# Fitting a nanobody to an Acinetobacter lysozyme

The site on this Acinetobacter lysozyme posed a mixed chemical problem. Aromatic rings lay among acidic and basic side chains, and stretches of exposed backbone offered hydrogen bonds only to well-placed partners. A binder had to cover the greasy parts without burying polar groups unpaired.

The target sequence, possibly one domain of the protein: MQNKTKLCVGAIGGILAVSIGGVQWTQEREGTVLKPYYDSGRVATVGTGTTVYPNGQKVKITDPPITKKQATEFLQYHMKGDSTVLNQSLKGVKLSQDEYDVYADFVYQYGRNTWLRSSMLRNLKQAKYVQACNSLLLYKYITKHGKKVDCSIATNKCSGVWKWQVKRNKKCLEAQ

The starting nanobody: EVQLVESGGGLVQAGGSLRLSCVASGIDISNDVMAWYRQPPGNERDWVATITSVGTYYADSVKGRFTVSRDNAKNTLYLQMNSLEPEDTATYYCWDKDNGIWGQGTLVTVSS

Modelled complex:
């Protein structure tokens, strides 16, 4: 279902949080692992990228497995916190639900500080919605051995990062 | 062109073995968090196994029977499945967490 109606972000009667479909979209990208494991940075992780439980405790490698329902609940809790930052930054801006969900997914992956400094946010505050969608394509780099690597270049072997930015851009444009 | 391509699925008798492969292109999987998932007919996709740079992790239902591994030189993830049961019948998917991509799946059918 596409929701193209633009509503005030952070206001009664408007958009306050990521939709159920938006949570599912992020969950599909992040995958779900039901037993604690160490990621590449040796951080204990479970569920859909959870490193800290809703009760504030860090995930421990020795913690028992979780259920799929718990993984979804932990993700929803995290994204609810992200929505506080999104809603404050987008005060006075109107978005469709699909636009909001795309930007929520971006914040989950890239962090709240990156969002607050982003050209997407600047363009949205000027009602430049298409330009904001296209600004997502600027976030195509990773750091490898202290160097910035462009993932839109196939020989750099990180094209999955680029592929997801293209997906965000497409969904954002379709929501206009 | 970024993709994960699974192969090695097929029909096998209960108690048998299969080795699934997942060949990656457009990404380097060497240090990524990679996983296998499976989707039984008419059911949700279930986590099977994860490999990271520091270890391997398994769902309780497959522990001791399945082994996840990878060959960095071939940019390929593997799932060795032993002592197969009819309940292992599913489409098996390869997943790369760091790149956020899924393969298209390979069907495994375990007959009694």
């Amino acid at each position: 279902m596409q929701n193209k109606t633009k509503l005030c972000v952070g206001a009664i009667g408007g958009i306050l949080a990521v939709s159920i479909g938006g949570v599912q979209w992020t969950q599909e990208r992040e995958g779900t692992v039901l037993k604690p494991y160490y990621d590449s940075g040796r951080v204990a992780t479970v569920g859909t990228g959870t490193t800290v439980y809703p009760n504030g405790q860090k995930v421990k490698i020795t913690d028992p497995p979780i259920t799929k329902k718990q993984a979804t609940e932990f993700l929803q809790y995290h994204m609810k916190g992200d929505s506080t930052v999104l809603n404050q930054s987008l005060k006075g801006v109107k978005l469709s639900q699909d636009e909001y969900d795309v930007y929520a997914d971006f914040v989950y992956q890239y962090g709240r500080n990156t969002w607050l400094r982003s050209s997407m946010l600047r363009n949205l505050k000027q009602a430049k919605y298409v330009q904001a969608c296209n600004s997502l394509l600027l976030y195509k780099y990773i750091t490898k051995h202290g160097k910035k690597v462009d993932c839109s270049i196939a020989t750099n072997k990180c094209s999955g990062v680029w592929k997801w930015q293209v997906k965000r851009n497409k969904k954002c444009l379709e929501a206009q | 062109e970024v993709q994960l391509v699974e192969s090695g699925g097929g029909l096998v008798q209960a108690g048998g073995s299969l080795r699934l492969s997942c060949v990656a292109s457009g990404i380097d999987i060497s240090n990524d968090v990679m996983a296998w998932y499976r989707q039984p007919p008419g059911n949700e996709r279930d986590w099977v196994a994860t490999i990271t740079s520091v270890g391997t992790y398994y769902a309780d239902s497959v522990k001791g029977r399945f082994t996840v591994s990878r060959d960095n030189a071939k940019n390929t993830l593997y799932l060795q499945m032993n002592s197969l049961e009819p309940e292992d019948t599913a489409t098996y998917y390869c997943w790369d967490k760091d790149n956020g991509i899924w393969g298209q799946g390979t069907l495994v059918t375990v007959s009694s």

Numbering runs sequentially along each chain, without an antibody scheme. All structures and binding outcomes here were predicted computationally, not measured.

At the start, the nanobody's CDR1 loop met the target around Ser40 and Lys157 to Ser159, CDR2 lay against target Tyr37 and Tyr38, and CDR3 reached target Glu30 and Trp164. A script chose substitutions, and each candidate was built on and compared with the incumbent, the best design so far.

## N31Y

N31Y, in CDR1, made a much poorer predicted binder. Asn31 had hydrogen-bonded through its backbone to target Ser40, and the candidate had no reliable pose. Tyrosine has the same backbone groups, so its bulk may have been the difficulty.

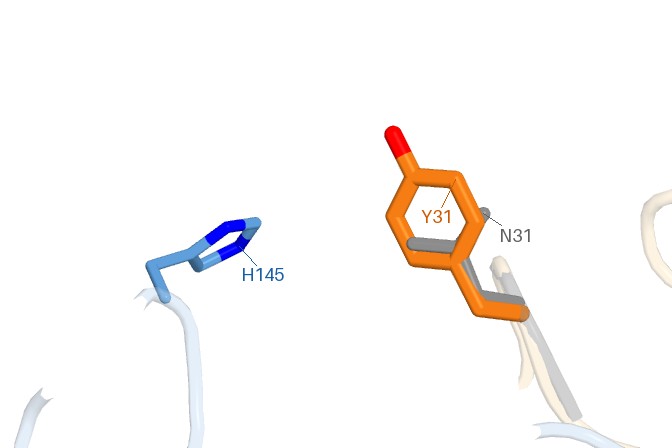
N31Y near target His145, with the old side chain gray, the new one orange and target residues blue. In every panel, a dashed line is a polar contact in that particular model; the text counts only contacts that most of the models share.

## G100D

Predicted affinity fell steeply with G100D in CDR3. The backbone of Gly100 had bonded to target Trp164, and the model could not place the candidate confidently. Glycine permits tight turns and close approaches that aspartate may have prevented.

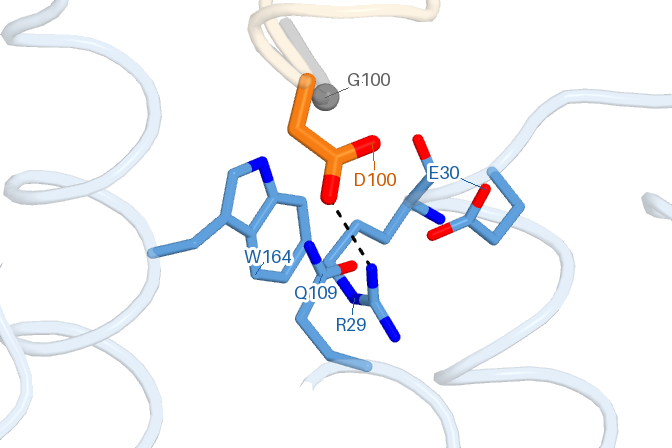
G100D beside target Arg29, Glu30, Gln109 and Trp164.

## V33I and V54G

Pairing V33I in CDR1 with V54G in CDR2 was strongly disfavored by the calculation. Val33 had rested on target Tyr37 and Asp39, and Val54 on target Tyr38 and Arg42. No dependable pose emerged. Either crowding at 33 or lost packing at 54 could have been responsible.

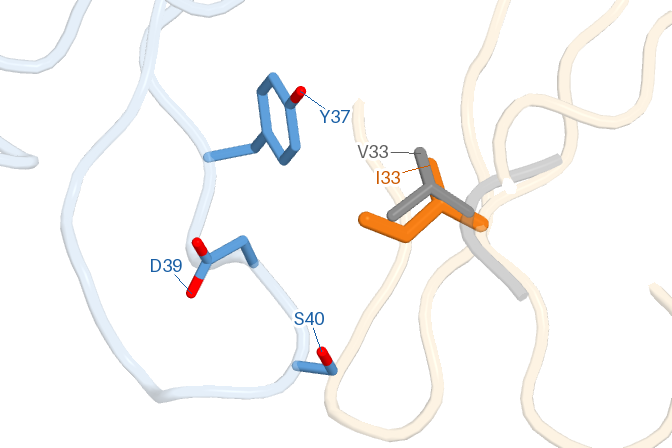
V33I with target Tyr37, Asp39 and Ser40.

## Y57N

Y57N, in CDR2, was predicted to diminish binding. Tyr57 had lain against target Tyr37 and hydrogen-bonded to the backbone of target Tyr38. Asparagine is polar but shorter, and probably could not do both jobs; its pose was uncertain.

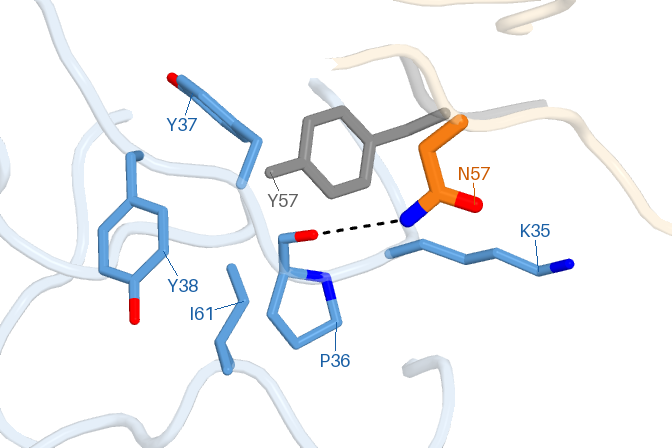
Y57N among target Lys35 to Tyr38 and Ile61.

## Y58W and I101T

Y58W in CDR2 and I101T in CDR3 left predicted affinity about level, and the incumbent stayed. The backbone bond from Tyr58 to target Lys35 gave way to a glancing contact. Ile101 had only brushed target Gly160, Lys163 and Trp164, and threonine still grazed Gly160. Neither original side chain appeared essential.

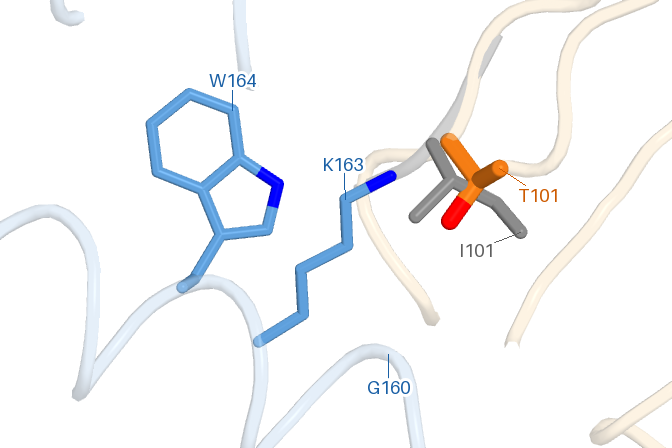
I101T near target Gly160, Lys163 and Trp164.

## Y57M

Y57M gave a poorer predicted binder. Methionine offered a flexible hydrophobic chain for target Tyr37, but lacked tyrosine's flat ring and its hydroxyl for the target Tyr38 backbone. With no convincing pose, it seemed that greasiness alone was insufficient.

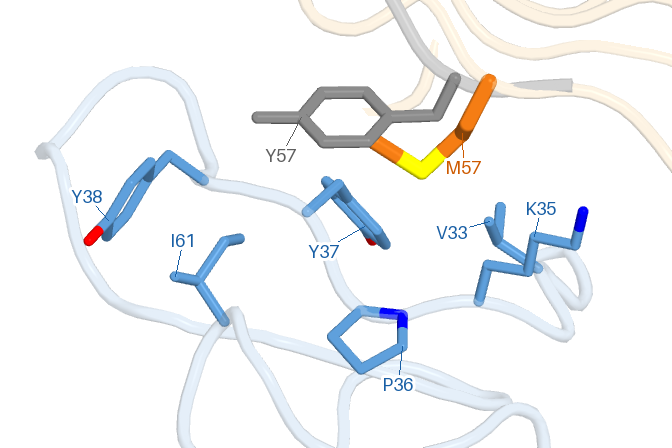
Y57M with target Val33, Lys35 to Tyr38 and Ile61.

## I27Q and T50D

Combining I27Q in CDR1 with T50D in CDR2 sharply lowered predicted affinity. Ile27 had sat against target Cys158, while Thr50 had just grazed target Val33. Both substitutions put more polar groups beside nonpolar ones, a plausible cost, but the unresolved pose could not show which mattered.

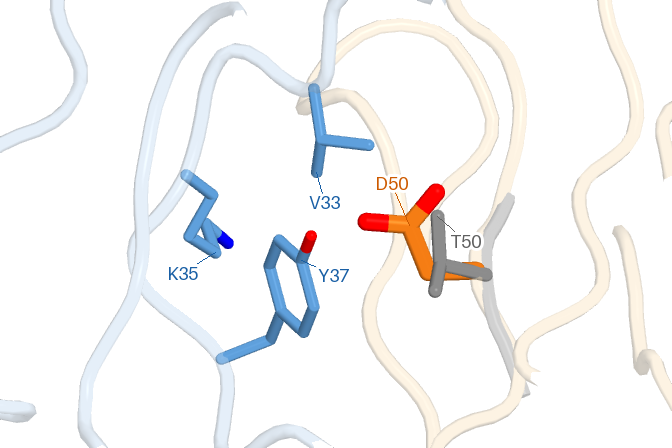
T50D overlaid on the earlier design's pose, near target Val33, Lys35 and Tyr37.

## V54Y and W95Q

V54Y in CDR2 with W95Q in CDR3 was predicted to boost binding, and this candidate became the incumbent. Tyr54 kept valine's partners, target Tyr38 and Arg42, both well suited to an aromatic neighbor. Trp95 had covered target Glu30 and Gly31, whereas Gln95 hydrogen-bonded to the Glu30 backbone.

Binder Lys97 also gained a bond to that backbone, and binder Trp102 settled against target Gly31. Meanwhile, binder Asp28 lost its backbone bond to target Lys157, and binder Asn99 let go of target Gly160. Neither substitution could be credited alone.

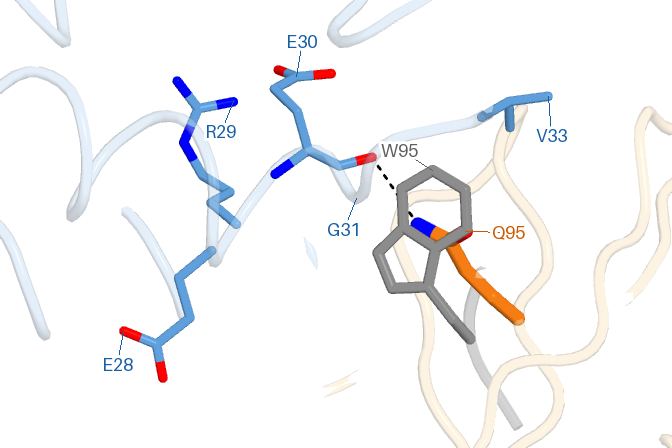
W95Q facing target Glu28 to Gly31 and Val33.

## Y54F and Y57I

The CDR2 pair Y54F and Y57I produced a far poorer predicted binder, with no trustworthy pose. In the incumbent, Tyr54 lay on target Tyr38 and Arg42, while Tyr57 contacted target Pro36, Tyr37 and Ile61 and bonded to the Tyr38 backbone. Both hydroxyls and one ring disappeared together, leaving the cause ambiguous.

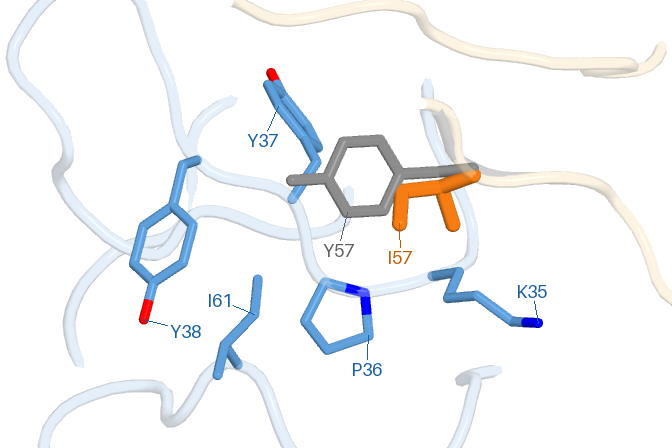
Y57I overlaid on the earlier design's pose, beside target Lys35 to Tyr38 and Ile61.

## I27E and T52V

The calculation heavily disfavored I27E in CDR1 with T52V in CDR2. Ile27 had by then been resting on target Lys157, and Thr52 had touched target Tyr38 and bonded to its backbone. Valine mimics threonine's shape but cannot make that bond. Glutamate might have paired with the lysine, but no settled pose supported this, and either change could have been costly.

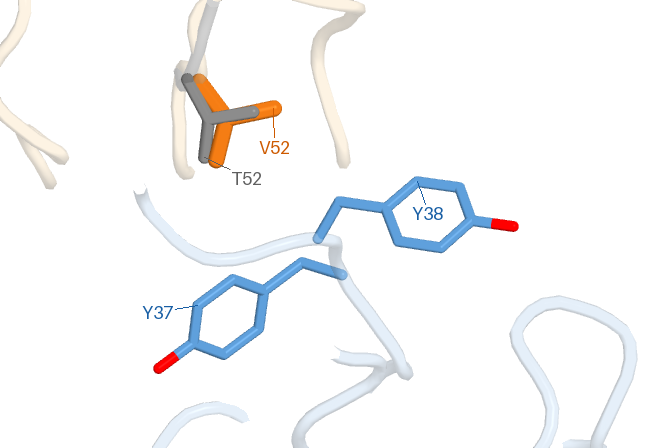
T52V overlaid on the earlier design's pose, next to target Tyr37 and Tyr38.

## Y57I and I101S

Y57I in CDR2 with I101S in CDR3 made little difference to predicted binding, so the incumbent was kept. Ile57 gave up tyrosine's hydrogen bond and nestled against target Lys35 and Tyr37. Binder Thr52 left target Tyr38 for Tyr37, and binder Lys97 met target Val33. Ser101, like isoleucine, only skimmed target Gly160. Repacking may have offset the lost bonds, which were evidently dispensable in this combination.

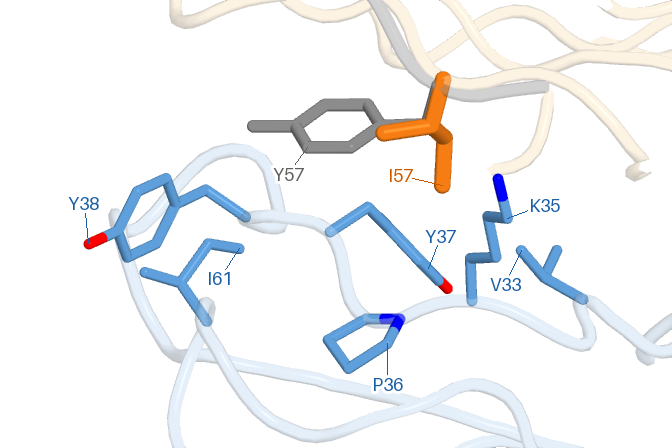
Y57I with target Val33, Lys35 to Tyr38 and Ile61.

## Y57L

With Y57L, predicted affinity dropped a long way. No credible pose replaced tyrosine's contacts along target Pro36 to Tyr38. Leucine branches farther from the backbone than isoleucine, so shape may have separated them, although the tolerated isoleucine had come with a second substitution.

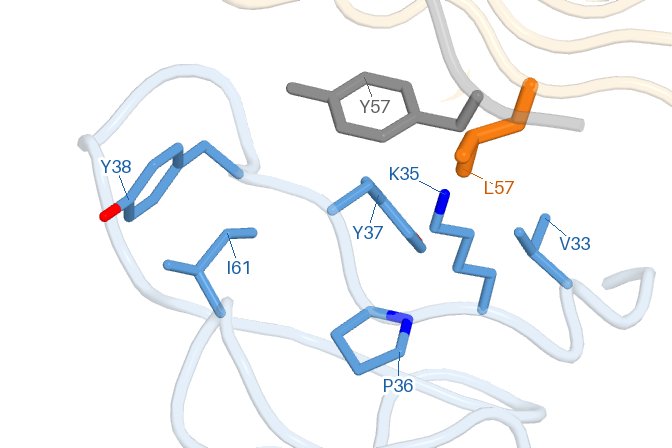
Y57L with target Val33, Lys35 to Tyr38 and Ile61.

## T52P and K97R

T52P in CDR2 and K97R in CDR3 were together predicted to diminish binding greatly. Thr52 had bonded to the backbone of target Tyr38, and Lys97 to that of target Glu30. Proline removes the hydroxyl and constrains the chain, while arginine keeps the charge in a larger group. Either might have upset the fit, which the model could not resolve.

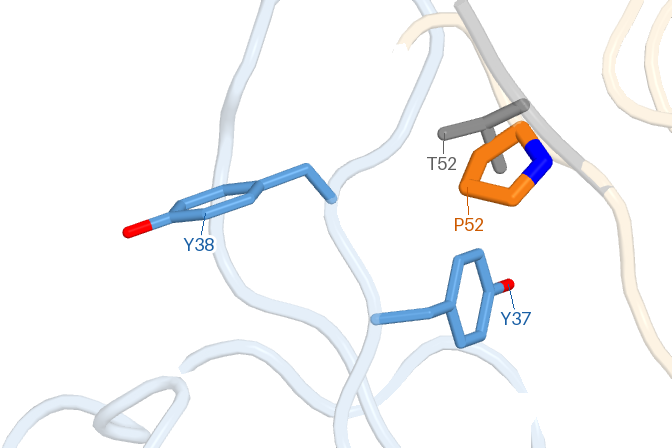
T52P overlaid on the earlier design's pose, by target Tyr37 and Tyr38.

## Y54F

Y54F alone was strongly disfavored by the calculation, enough to account for the earlier result with Y57I. The ring that had lain on target Tyr38 and Arg42 was retained, yet the pose became unreliable. The contacts did not explain this: the tyrosine hydroxyl had shown no hydrogen bond, and the starting valine had managed without one.

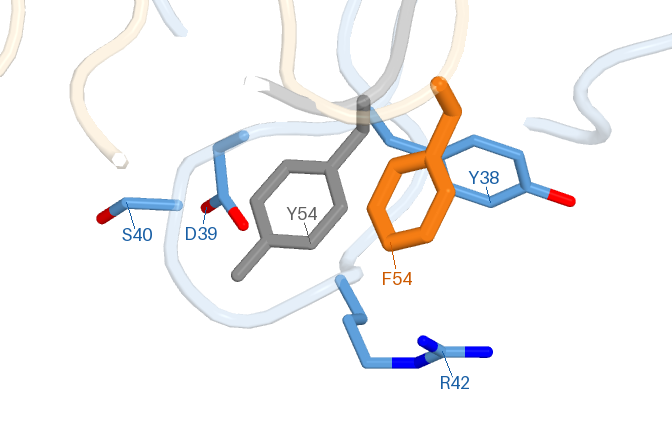
Y54F near target Tyr38, Asp39, Ser40 and Arg42.

## Q95H

Q95H, in CDR3, gave a much better predicted binder and a new incumbent. Where glutamine had bonded to the backbone of target Glu30, histidine bonded to that of target Arg29 and leaned against Glu30. Its compact polar ring plausibly combined packing, as tryptophan had supplied, with hydrogen bonding, as glutamine had.

Binder Asp28 and Asn31 recovered their backbone bonds to target Lys157 and Ser40, and Tyr54 added contact with target Asp39. Binder Thr50 and Trp102 lost packing against target Tyr37 and Gly31, respectively.

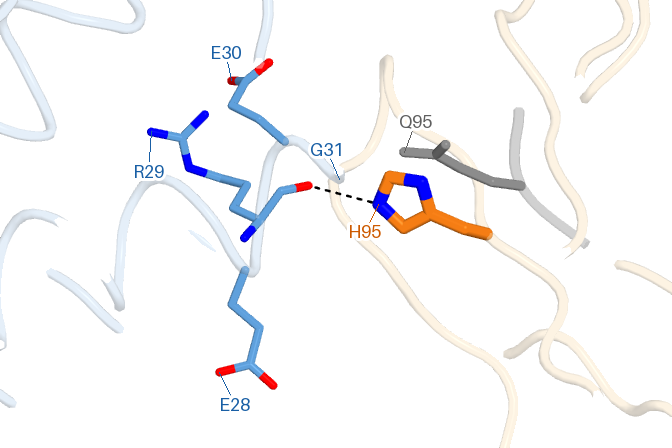
Q95H facing target Glu28, Arg29, Glu30 and Gly31.

## G26W and N31G

Predicted affinity rose with G26W and N31G in CDR1, and both were carried forward. Trp26 preserved glycine's backbone bonds to target Ser159 and added packing against target Ala154. Gly31 gave up the bond to target Ser40 and only brushed it, while binder Lys97 gained a bond to the backbone of target Thr48. The added nonpolar contact may have helped, but the substitutions were never tested separately.

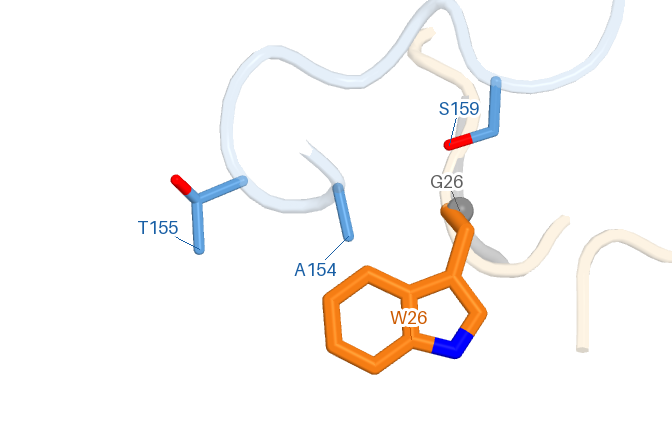
G26W beside target Ala154, Thr155 and Ser159.

## D32Y

D32Y, also in CDR1, was predicted to diminish binding. Asp32 had made no steady contact, and tyrosine only grazed target Ile142 and Lys157. Binder Lys97 lost its bond to target Thr48, and binder Asn99 its packing on target Cys158, suggesting that the ring disturbed CDR3 for little return.

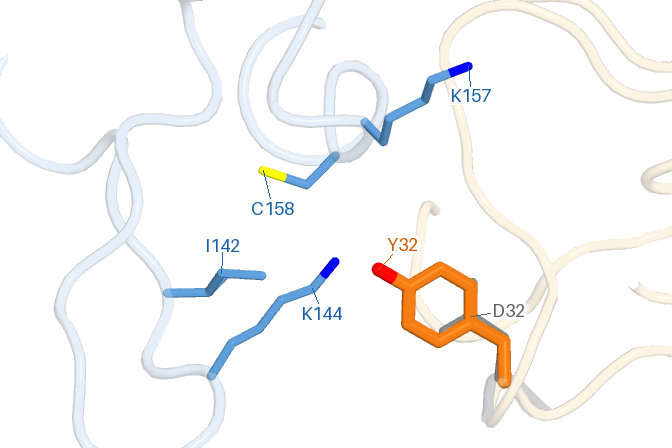
D32Y near target Ile142, Lys144, Lys157 and Cys158.

## D98I

D98I, in CDR3, caused a large fall in predicted affinity. Asp98 had hydrogen-bonded to target Ser40, which isoleucine's side chain could not do. No confident placement was found, and the missing polar partner was a likely reason.

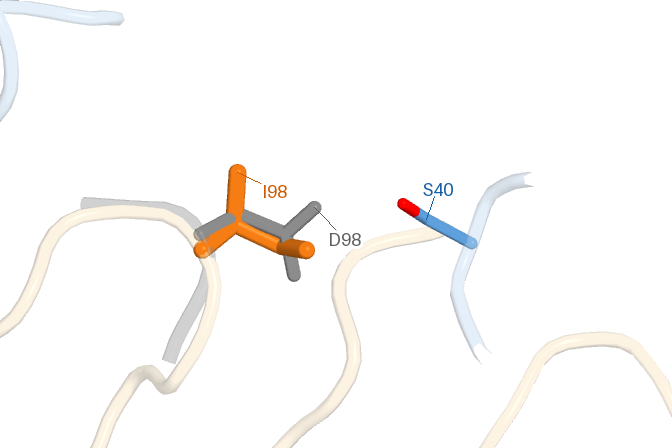
D98I overlaid on the earlier design's pose, beside target Ser40.

## The resulting design

The best design carried G26W, N31G, V54Y and W95H. It was a far better predicted binder than the start, with a confidently modelled interface.

Its sequence: EVQLVESGGGLVQAGGSLRLSCVASWIDISGDVMAWYRQPPGNERDWVATITSYGTYYADSVKGRFTVSRDNAKNTLYLQMNSLEPEDTATYYCHDKDNGIWGQGTLVTVSS

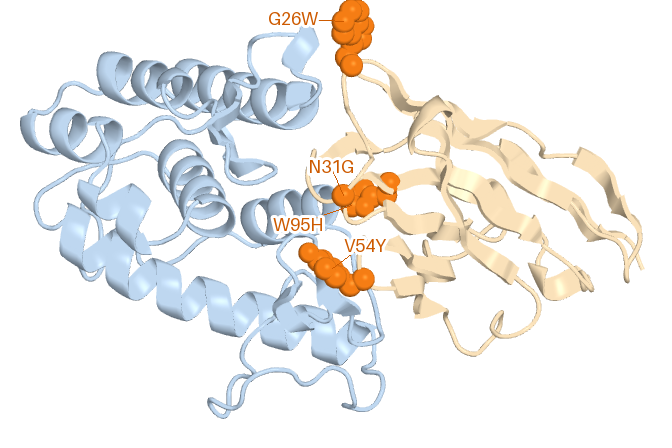
The final complex, with the target pale blue, the binder pale orange and side chains that differ from the start as orange spheres.

## What this target wants

The predictions favored a compact polar ring at binder position 95, where histidine met the target Arg29 backbone and gave the clearest single-substitution gain. They also favored tyrosine at 54 and 57, around target Tyr37, Tyr38 and Arg42, with isoleucine at 57 tolerated in one pairing. Aspartate suited 98, facing target Ser40, and glycine suited 100, beside target Trp164. Trp26 against target Ala154 was favored together with Gly31.

Binder Ile27, Val33, Thr52 and Lys97 looked worth keeping, though each was replaced only in paired substitutions. Positions 58 and 101 seemed more forgiving. The framework went untested but supplied modelled salt bridges, from binder Glu44 and Asp46 to target Lys68 and from binder Asp60 to target Lys35, along with packing by binder Trp47.

The calculations argued against tyrosine at 31 or 32, isoleucine at 98, aspartate at 100, and asparagine, methionine or leucine at 57. Even a conservative change could be costly, as phenylalanine at 54 was predicted to be.